# Nanobody replacements against a PaaI family thioesterase

Target, a PaaI family thioesterase from Betaproteobacteria: MINTPEAFEHLLDQSPYARTIGMKIQLTDGQLEFYLPFAPHNIGNDQMPALHGGLIGGFMEMAAIMHMVCIQDDAKTPKTVDFSIDYLRPGFARDLYAACSVTKHGKQVANVQVTAWQESPDKPVAIARAHLLLD

Starting nanobody, numbered sequentially along the chain: QVQLQESGGGLVQPGGSLRLSCAASGSISGMNLLGWYRQDPGKGRELVALIISRSILYYAGSVKGRFTISRDNAKNTVYLEMSSLKPEDTAVYYCNARRLGNGVPGPDFWGQGTQVTVSS

All structures and binding effects described here were predicted by computation, and none is an experimental finding.

## Proline 105 to tryptophan

Changing proline 105 to tryptophan in the binder's CDR3 was predicted to be harmful. The proline had packed against Gln31, on a target strand, and the variant could not be placed reliably. Lost backbone rigidity or the bulk of the indole may have been responsible. The starting design remained the template.

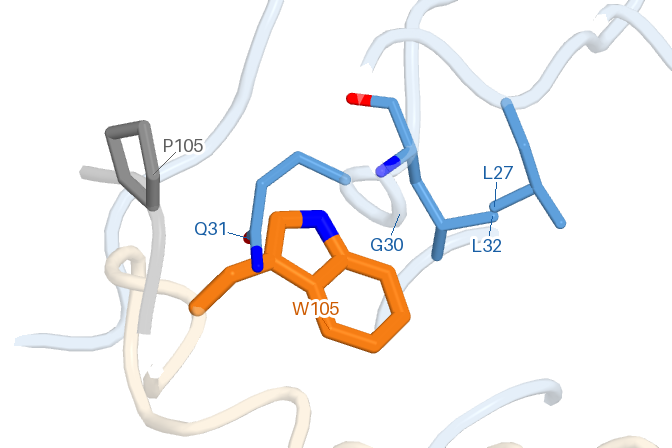
Proline 105 to tryptophan, overlaid on the earlier pose near target Gln31 and Leu32, with the old side chain gray, the new one orange and target residues blue. Each close-up shows one of several predicted models, with close polar atoms joined by dashes; the description keeps to bonds found in a majority of the models.

## Tyrosine 58 to lysine, glycines 101 and 103 to proline, proline 105 to threonine

Predicted affinity decreased when tyrosine 58 went to lysine, glycines 101 and 103 to proline, and proline 105 to threonine. In CDR2, Tyr58 had rested on Glu6 and Ala7 of a target helix. The CDR3 glycines had only grazed the target, while Pro105 met its Gln31. No dependable pose emerged. Removing an aromatic face and redistributing the loop's prolines were both plausible causes, and the set was dropped.

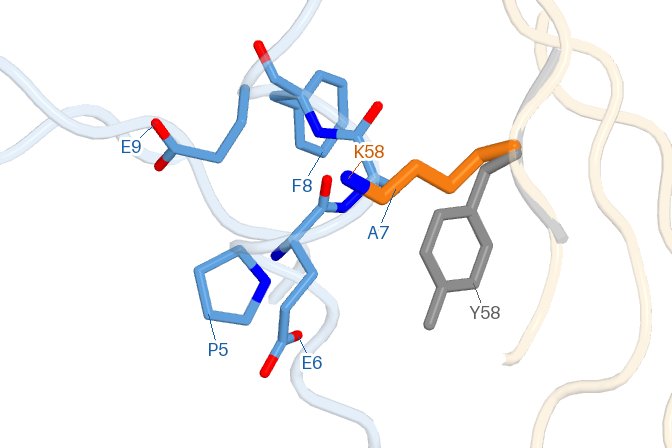
Tyrosine 58 to lysine, overlaid on the earlier pose beside target Glu6 and Ala7.

## Serine 53 to isoleucine

Serine 53 to isoleucine, in CDR2, was predicted to be damaging and was not kept. The serine had hydrogen-bonded to the backbone of target Gln72, in the loop following a helix. The variant's binding mode was uncertain, but isoleucine has no hydroxyl to offer, and its branched side chain may have crowded the site.

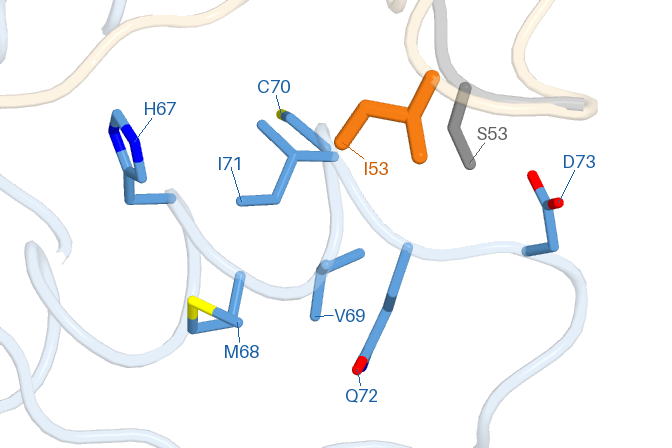
Serine 53 to isoleucine, overlaid on the earlier pose near target Cys70, Ile71 and Gln72.

## Glycine 106 to phenylalanine

The replacement of glycine 106 with phenylalanine in CDR3 was predicted to be tolerated, with essentially no change. The glycine had made no lasting contact, and the new ring only brushed target Gln31, although binder Gly101 gained a backbone hydrogen bond to that residue. The ring apparently buried too little surface to matter, and the template stayed as it was.

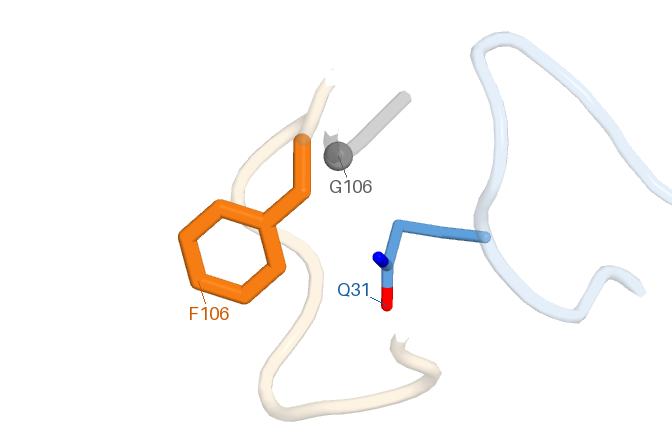
Glycine 106 to phenylalanine beside target Gln31, with the old binder overlaid on the new pose.

## Arginine 54 to glutamine, tyrosine 58 to phenylalanine, valine 104 to glycine, aspartate 108 to glutamate

Predicted affinity increased with arginine 54 to glutamine, tyrosine 58 to phenylalanine, valine 104 to glycine and aspartate 108 to glutamate. In CDR2, Gln54 still packed on target Asp73 but gave up the arginine's salt bridge, and Phe58 kept the contacts with target Glu6 and Ala7 without a hydroxyl. In CDR3, Val104 had scarcely reached target Gln31, whereas Gly104 hydrogen-bonded to it through the backbone. Neither acidic residue at 108 made a steady contact.

Glycine may have let the loop settle closer to the target strand, though no single replacement could be credited. All four entered the new template.

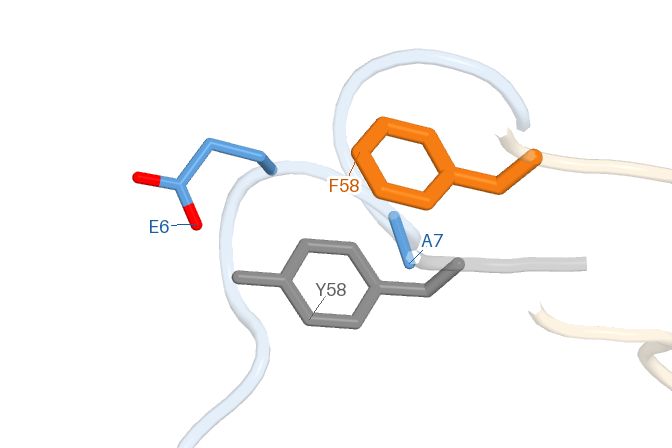
Tyrosine 58 to phenylalanine beside target Glu6 and Ala7.

## Glycine 104 to asparagine

Changing glycine 104 to asparagine was predicted to be harmful. The backbone hydrogen bond to target Gln31 survived. Binder Asn32 even gained a hydrogen bond to the backbone of target Ile71, and binder Leu100 gained packing on target Cys70, so the contacts did not explain the decline. Glycine stayed, its conformational freedom perhaps suiting this part of CDR3.

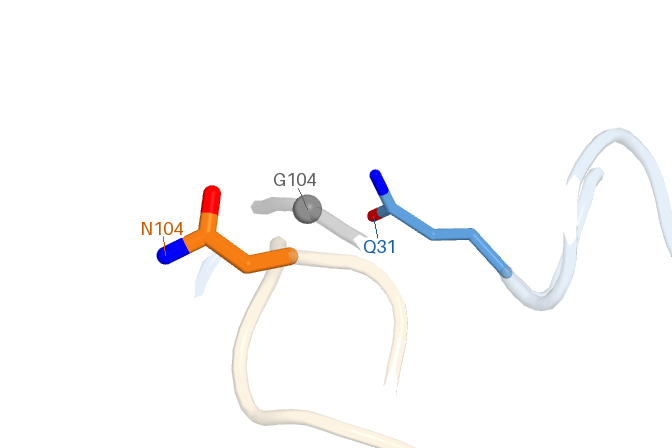
Glycine 104 to asparagine beside target Gln31.

## Glycine 103 to tyrosine

A large decrease in predicted affinity followed the replacement of glycine 103 with tyrosine. This CDR3 residue had made only glancing contact with target Gln31, yet the variant had no reliable pose and was discarded. The loop may have needed either the space or the backbone angles that glycine allows.

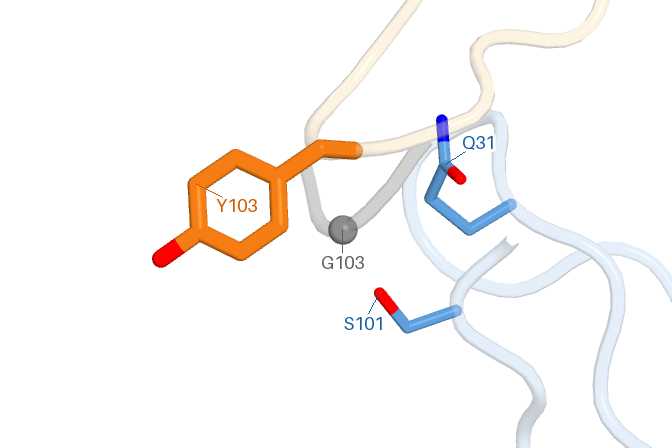
Glycine 103 to tyrosine near target Gln31 and Ser101.

## Leucine 50 to phenylalanine, arginine 98 to serine, leucine 100 to phenylalanine, asparagine 102 to leucine

Together, leucine 50 to phenylalanine, arginine 98 to serine, leucine 100 to phenylalanine and asparagine 102 to leucine were predicted to be severely damaging. In CDR2, Leu50 had just reached target Ala7. In CDR3, Arg98 had packed on target Leu27, Leu100 on target Leu32 and Ile71, and Asn102 on target Val102, to whose backbone it also hydrogen-bonded. With so many contacts altered and no trustworthy pose, the cause could not be isolated. None of the replacements was kept.

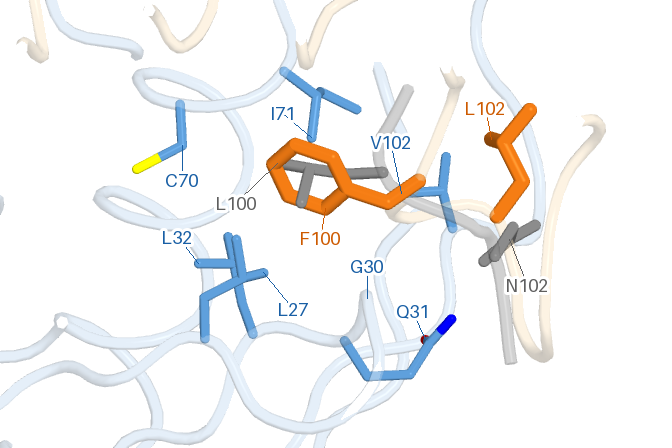
Leucine 100 to phenylalanine and asparagine 102 to leucine near target Leu32, Ile71 and Val102.

## Leucine 50 to methionine

On its own, leucine 50 to methionine was predicted to be advantageous. Where the leucine had only skimmed target Ala7, the methionine packed against target Thr4, just before the helix. A longer, unbranched hydrophobic side chain probably reached surface that leucine could not. Met50 joined the template.

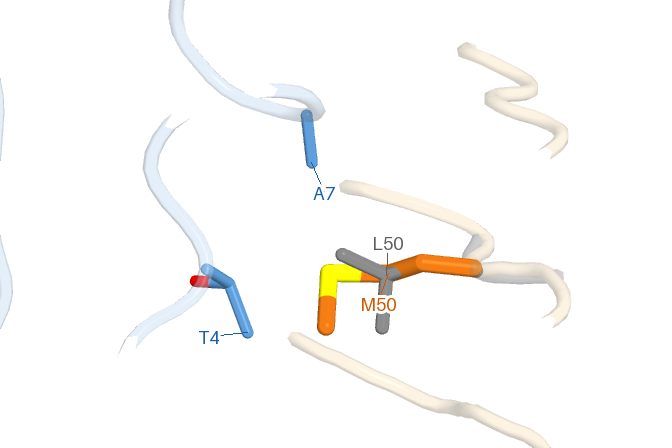
Leucine 50 to methionine beside target Thr4 and Ala7.

## Asparagine 32 to aspartate

In CDR1, asparagine 32 to aspartate sharply decreased predicted affinity. The asparagine had packed on target Ile71, at the end of a helix, and in some models hydrogen-bonded to its backbone. The variant could not be positioned with confidence. Aspartate has nearly the same shape but lacks the amide donor, and its negative charge would likely be unwelcome beside a hydrophobic side chain and helix-end carbonyls. Asn32 was retained.

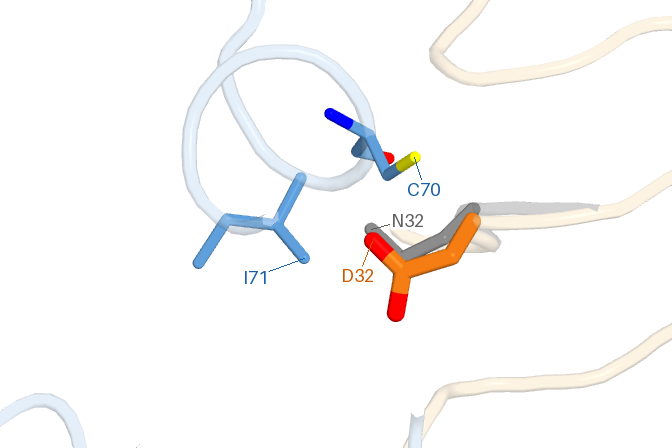
Asparagine 32 to aspartate, overlaid on the earlier pose beside target Cys70 and Ile71.

## Glutamine 54 to phenylalanine, phenylalanine 58 to tyrosine, asparagine 102 to leucine, glycine 103 to serine

Combining glutamine 54 to phenylalanine, phenylalanine 58 to tyrosine, asparagine 102 to leucine and glycine 103 to serine was predicted to be very harmful. Phe54 extended its packing from target Asp73 to Asp74, while Tyr58 lacked the template's contact with target His10. Leu102 still packed on and backbone-bonded to target Val102, but no longer touched target Ser101. Ser103 packed there instead, losing the glycine's backbone hydrogen bond to target Gln31.

Backbone hydrogen bonds from binder Gly101 to target Gly30 and from binder Gly104 to target Gln31 also disappeared. Binder Asn32 and Leu100 gained contacts with target Ile71 and Cys70, respectively, but these did not compensate. A loosened CDR3 was a plausible cause, though no one replacement could be blamed, and the template was unchanged.

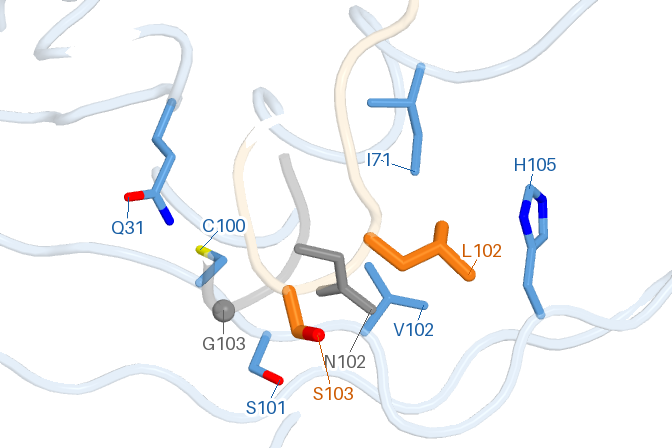
Asparagine 102 to leucine and glycine 103 to serine near target Gln31, Ser101 and Val102.

## Isoleucine 52 to valine, serine 53 to tyrosine, phenylalanine 58 to methionine, glycine 103 to alanine

Predicted affinity fell steeply with isoleucine 52 to valine, serine 53 to tyrosine, phenylalanine 58 to methionine and glycine 103 to alanine. Ile52 had bridged target helices through Ala7, Phe8 and Cys70. Ser53 had touched target Cys70 and bonded to the Gln72 backbone, Phe58 had covered target Glu6, Ala7 and His10, and Gly103 had bonded to target Gln31. The variant gave no convincing pose and was set aside. Its effects could not be separated, although enlarging position 53 or 103 alone had already been unfavorable.

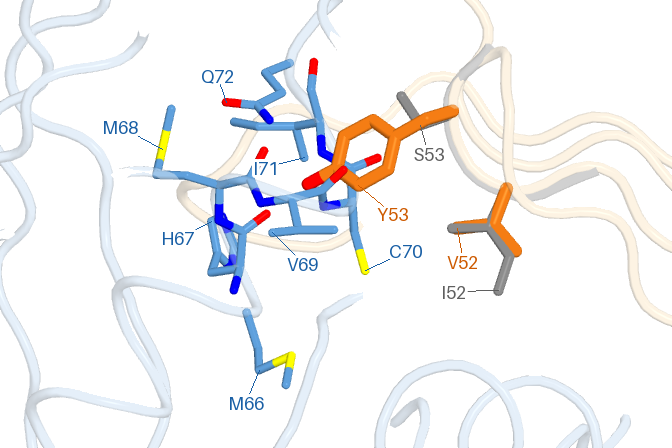
Serine 53 to tyrosine and isoleucine 52 to valine, overlaid on the earlier pose near target Cys70 and Gln72.

## Arginine 98 to valine

Arginine 98 to valine, at the base of CDR3, was predicted to be helpful and was carried into the template. Both side chains packed on target Leu27, but valine did so without bringing a long, charged group to a hydrophobic contact. Binder Met50 gained packing on target Ala7, and binder Glu108 gained a hydrogen bond to the backbone of target Gly30, suggesting that the smaller residue let the nanobody seat more closely.

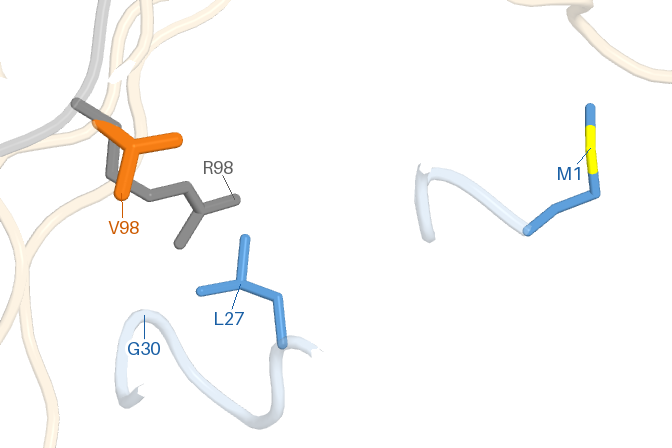
Arginine 98 to valine near target Leu27 and Gly30.

## Proline 105 to asparagine

Replacing proline 105 with asparagine was predicted to be highly damaging. The proline had lightly touched target Asp29 and Gln31, and the asparagine packed more firmly on Gln31. However, binder Leu33 lost target Leu27, binder Gly101 lost its backbone bond to target Gly30, and binder Asn102 lost target Ser101. A hydrogen bond from binder Asn32 to target Ile71, and packing of framework Tyr37 and Arg45 on target Ile2, did not make up for this.

Since tryptophan had also been unfavorable here, the proline probably served mainly to shape CDR3. It was retained.

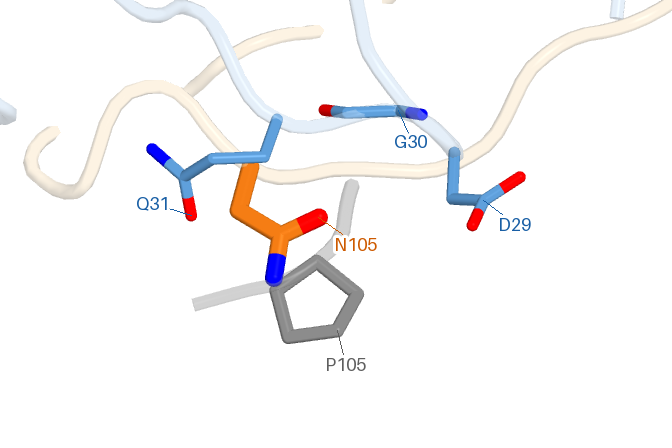
Proline 105 to asparagine near target Asp29, Gly30 and Gln31.

## Leucine 100 to glutamine

Predicted affinity decreased greatly when leucine 100 was changed to glutamine. This CDR3 leucine had packed on Leu32 of a target strand and Ile71 of a target helix, and the variant had no credible pose. A polar amide would probably pay to shed water there without finding a hydrogen-bond partner. Leucine stayed.

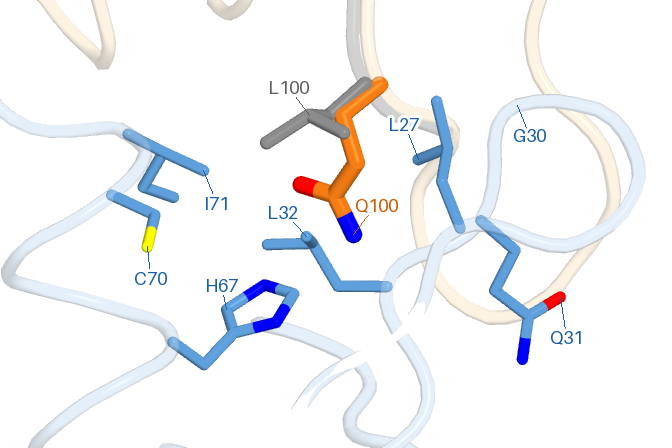
Leucine 100 to glutamine near target Leu32 and Ile71.

## The final design and the target's preferences

The best design overall had this sequence: QVQLQESGGGLVQPGGSLRLSCAASGSISGMNLLGWYRQDPGKGRELVAMIISQSILFYAGSVKGRFTISRDNAKNTVYLEMSSLKPEDTAVYYCNAVRLGNGGPGPEFWGQGTQVTVSS

It carried Met50, Gln54, Phe58, Val98, Gly104 and Glu108. Its predicted affinity was far higher than that of the starting nanobody, and its interface was modelled with confidence.

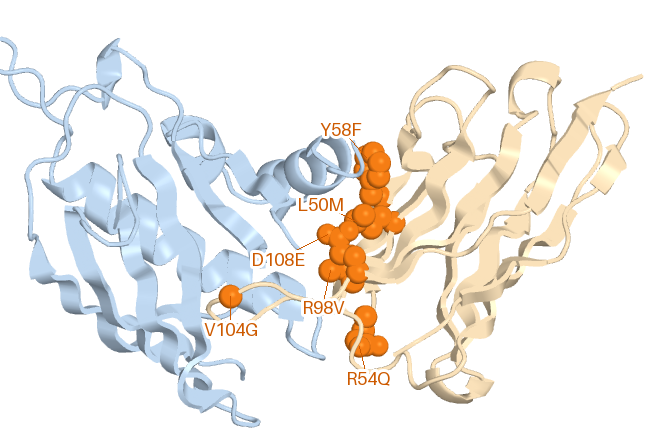
The final complex, with the target pale blue, the binder pale orange and side chains that differ from the start as orange spheres.

The predictions favored hydrophobic side chains over the target's nonpolar surface: binder Leu100 against target Leu32 and Ile71, and binder Val98 and Leu33 against target Leu27. Along the target's first helix, they favored a flexible Met50 on Ala7, supported by Ile52 on Phe8, Ile56 on Leu11 and the Phe58 ring across Glu6, Ala7 and His10. Of these CDR2 residues, only Met50 was tested alone.

Near target Ile71 and Gln72, the models preferred the small, neutral, polar Asn32 and Ser53, while the best design did without a salt bridge to target Asp73. In CDR3, they favored a glycine-rich loop shaped by Pro105, with Gly101, Gly104, Gly106 and Glu108 hydrogen-bonding along target Asp29 to Gln31, and Asn102 bonding to the backbone of target Val102. They argued against a negative charge at binder position 32, bulk at 53 or 103, a polar group at 100, and the loss of Gly104 or Pro105.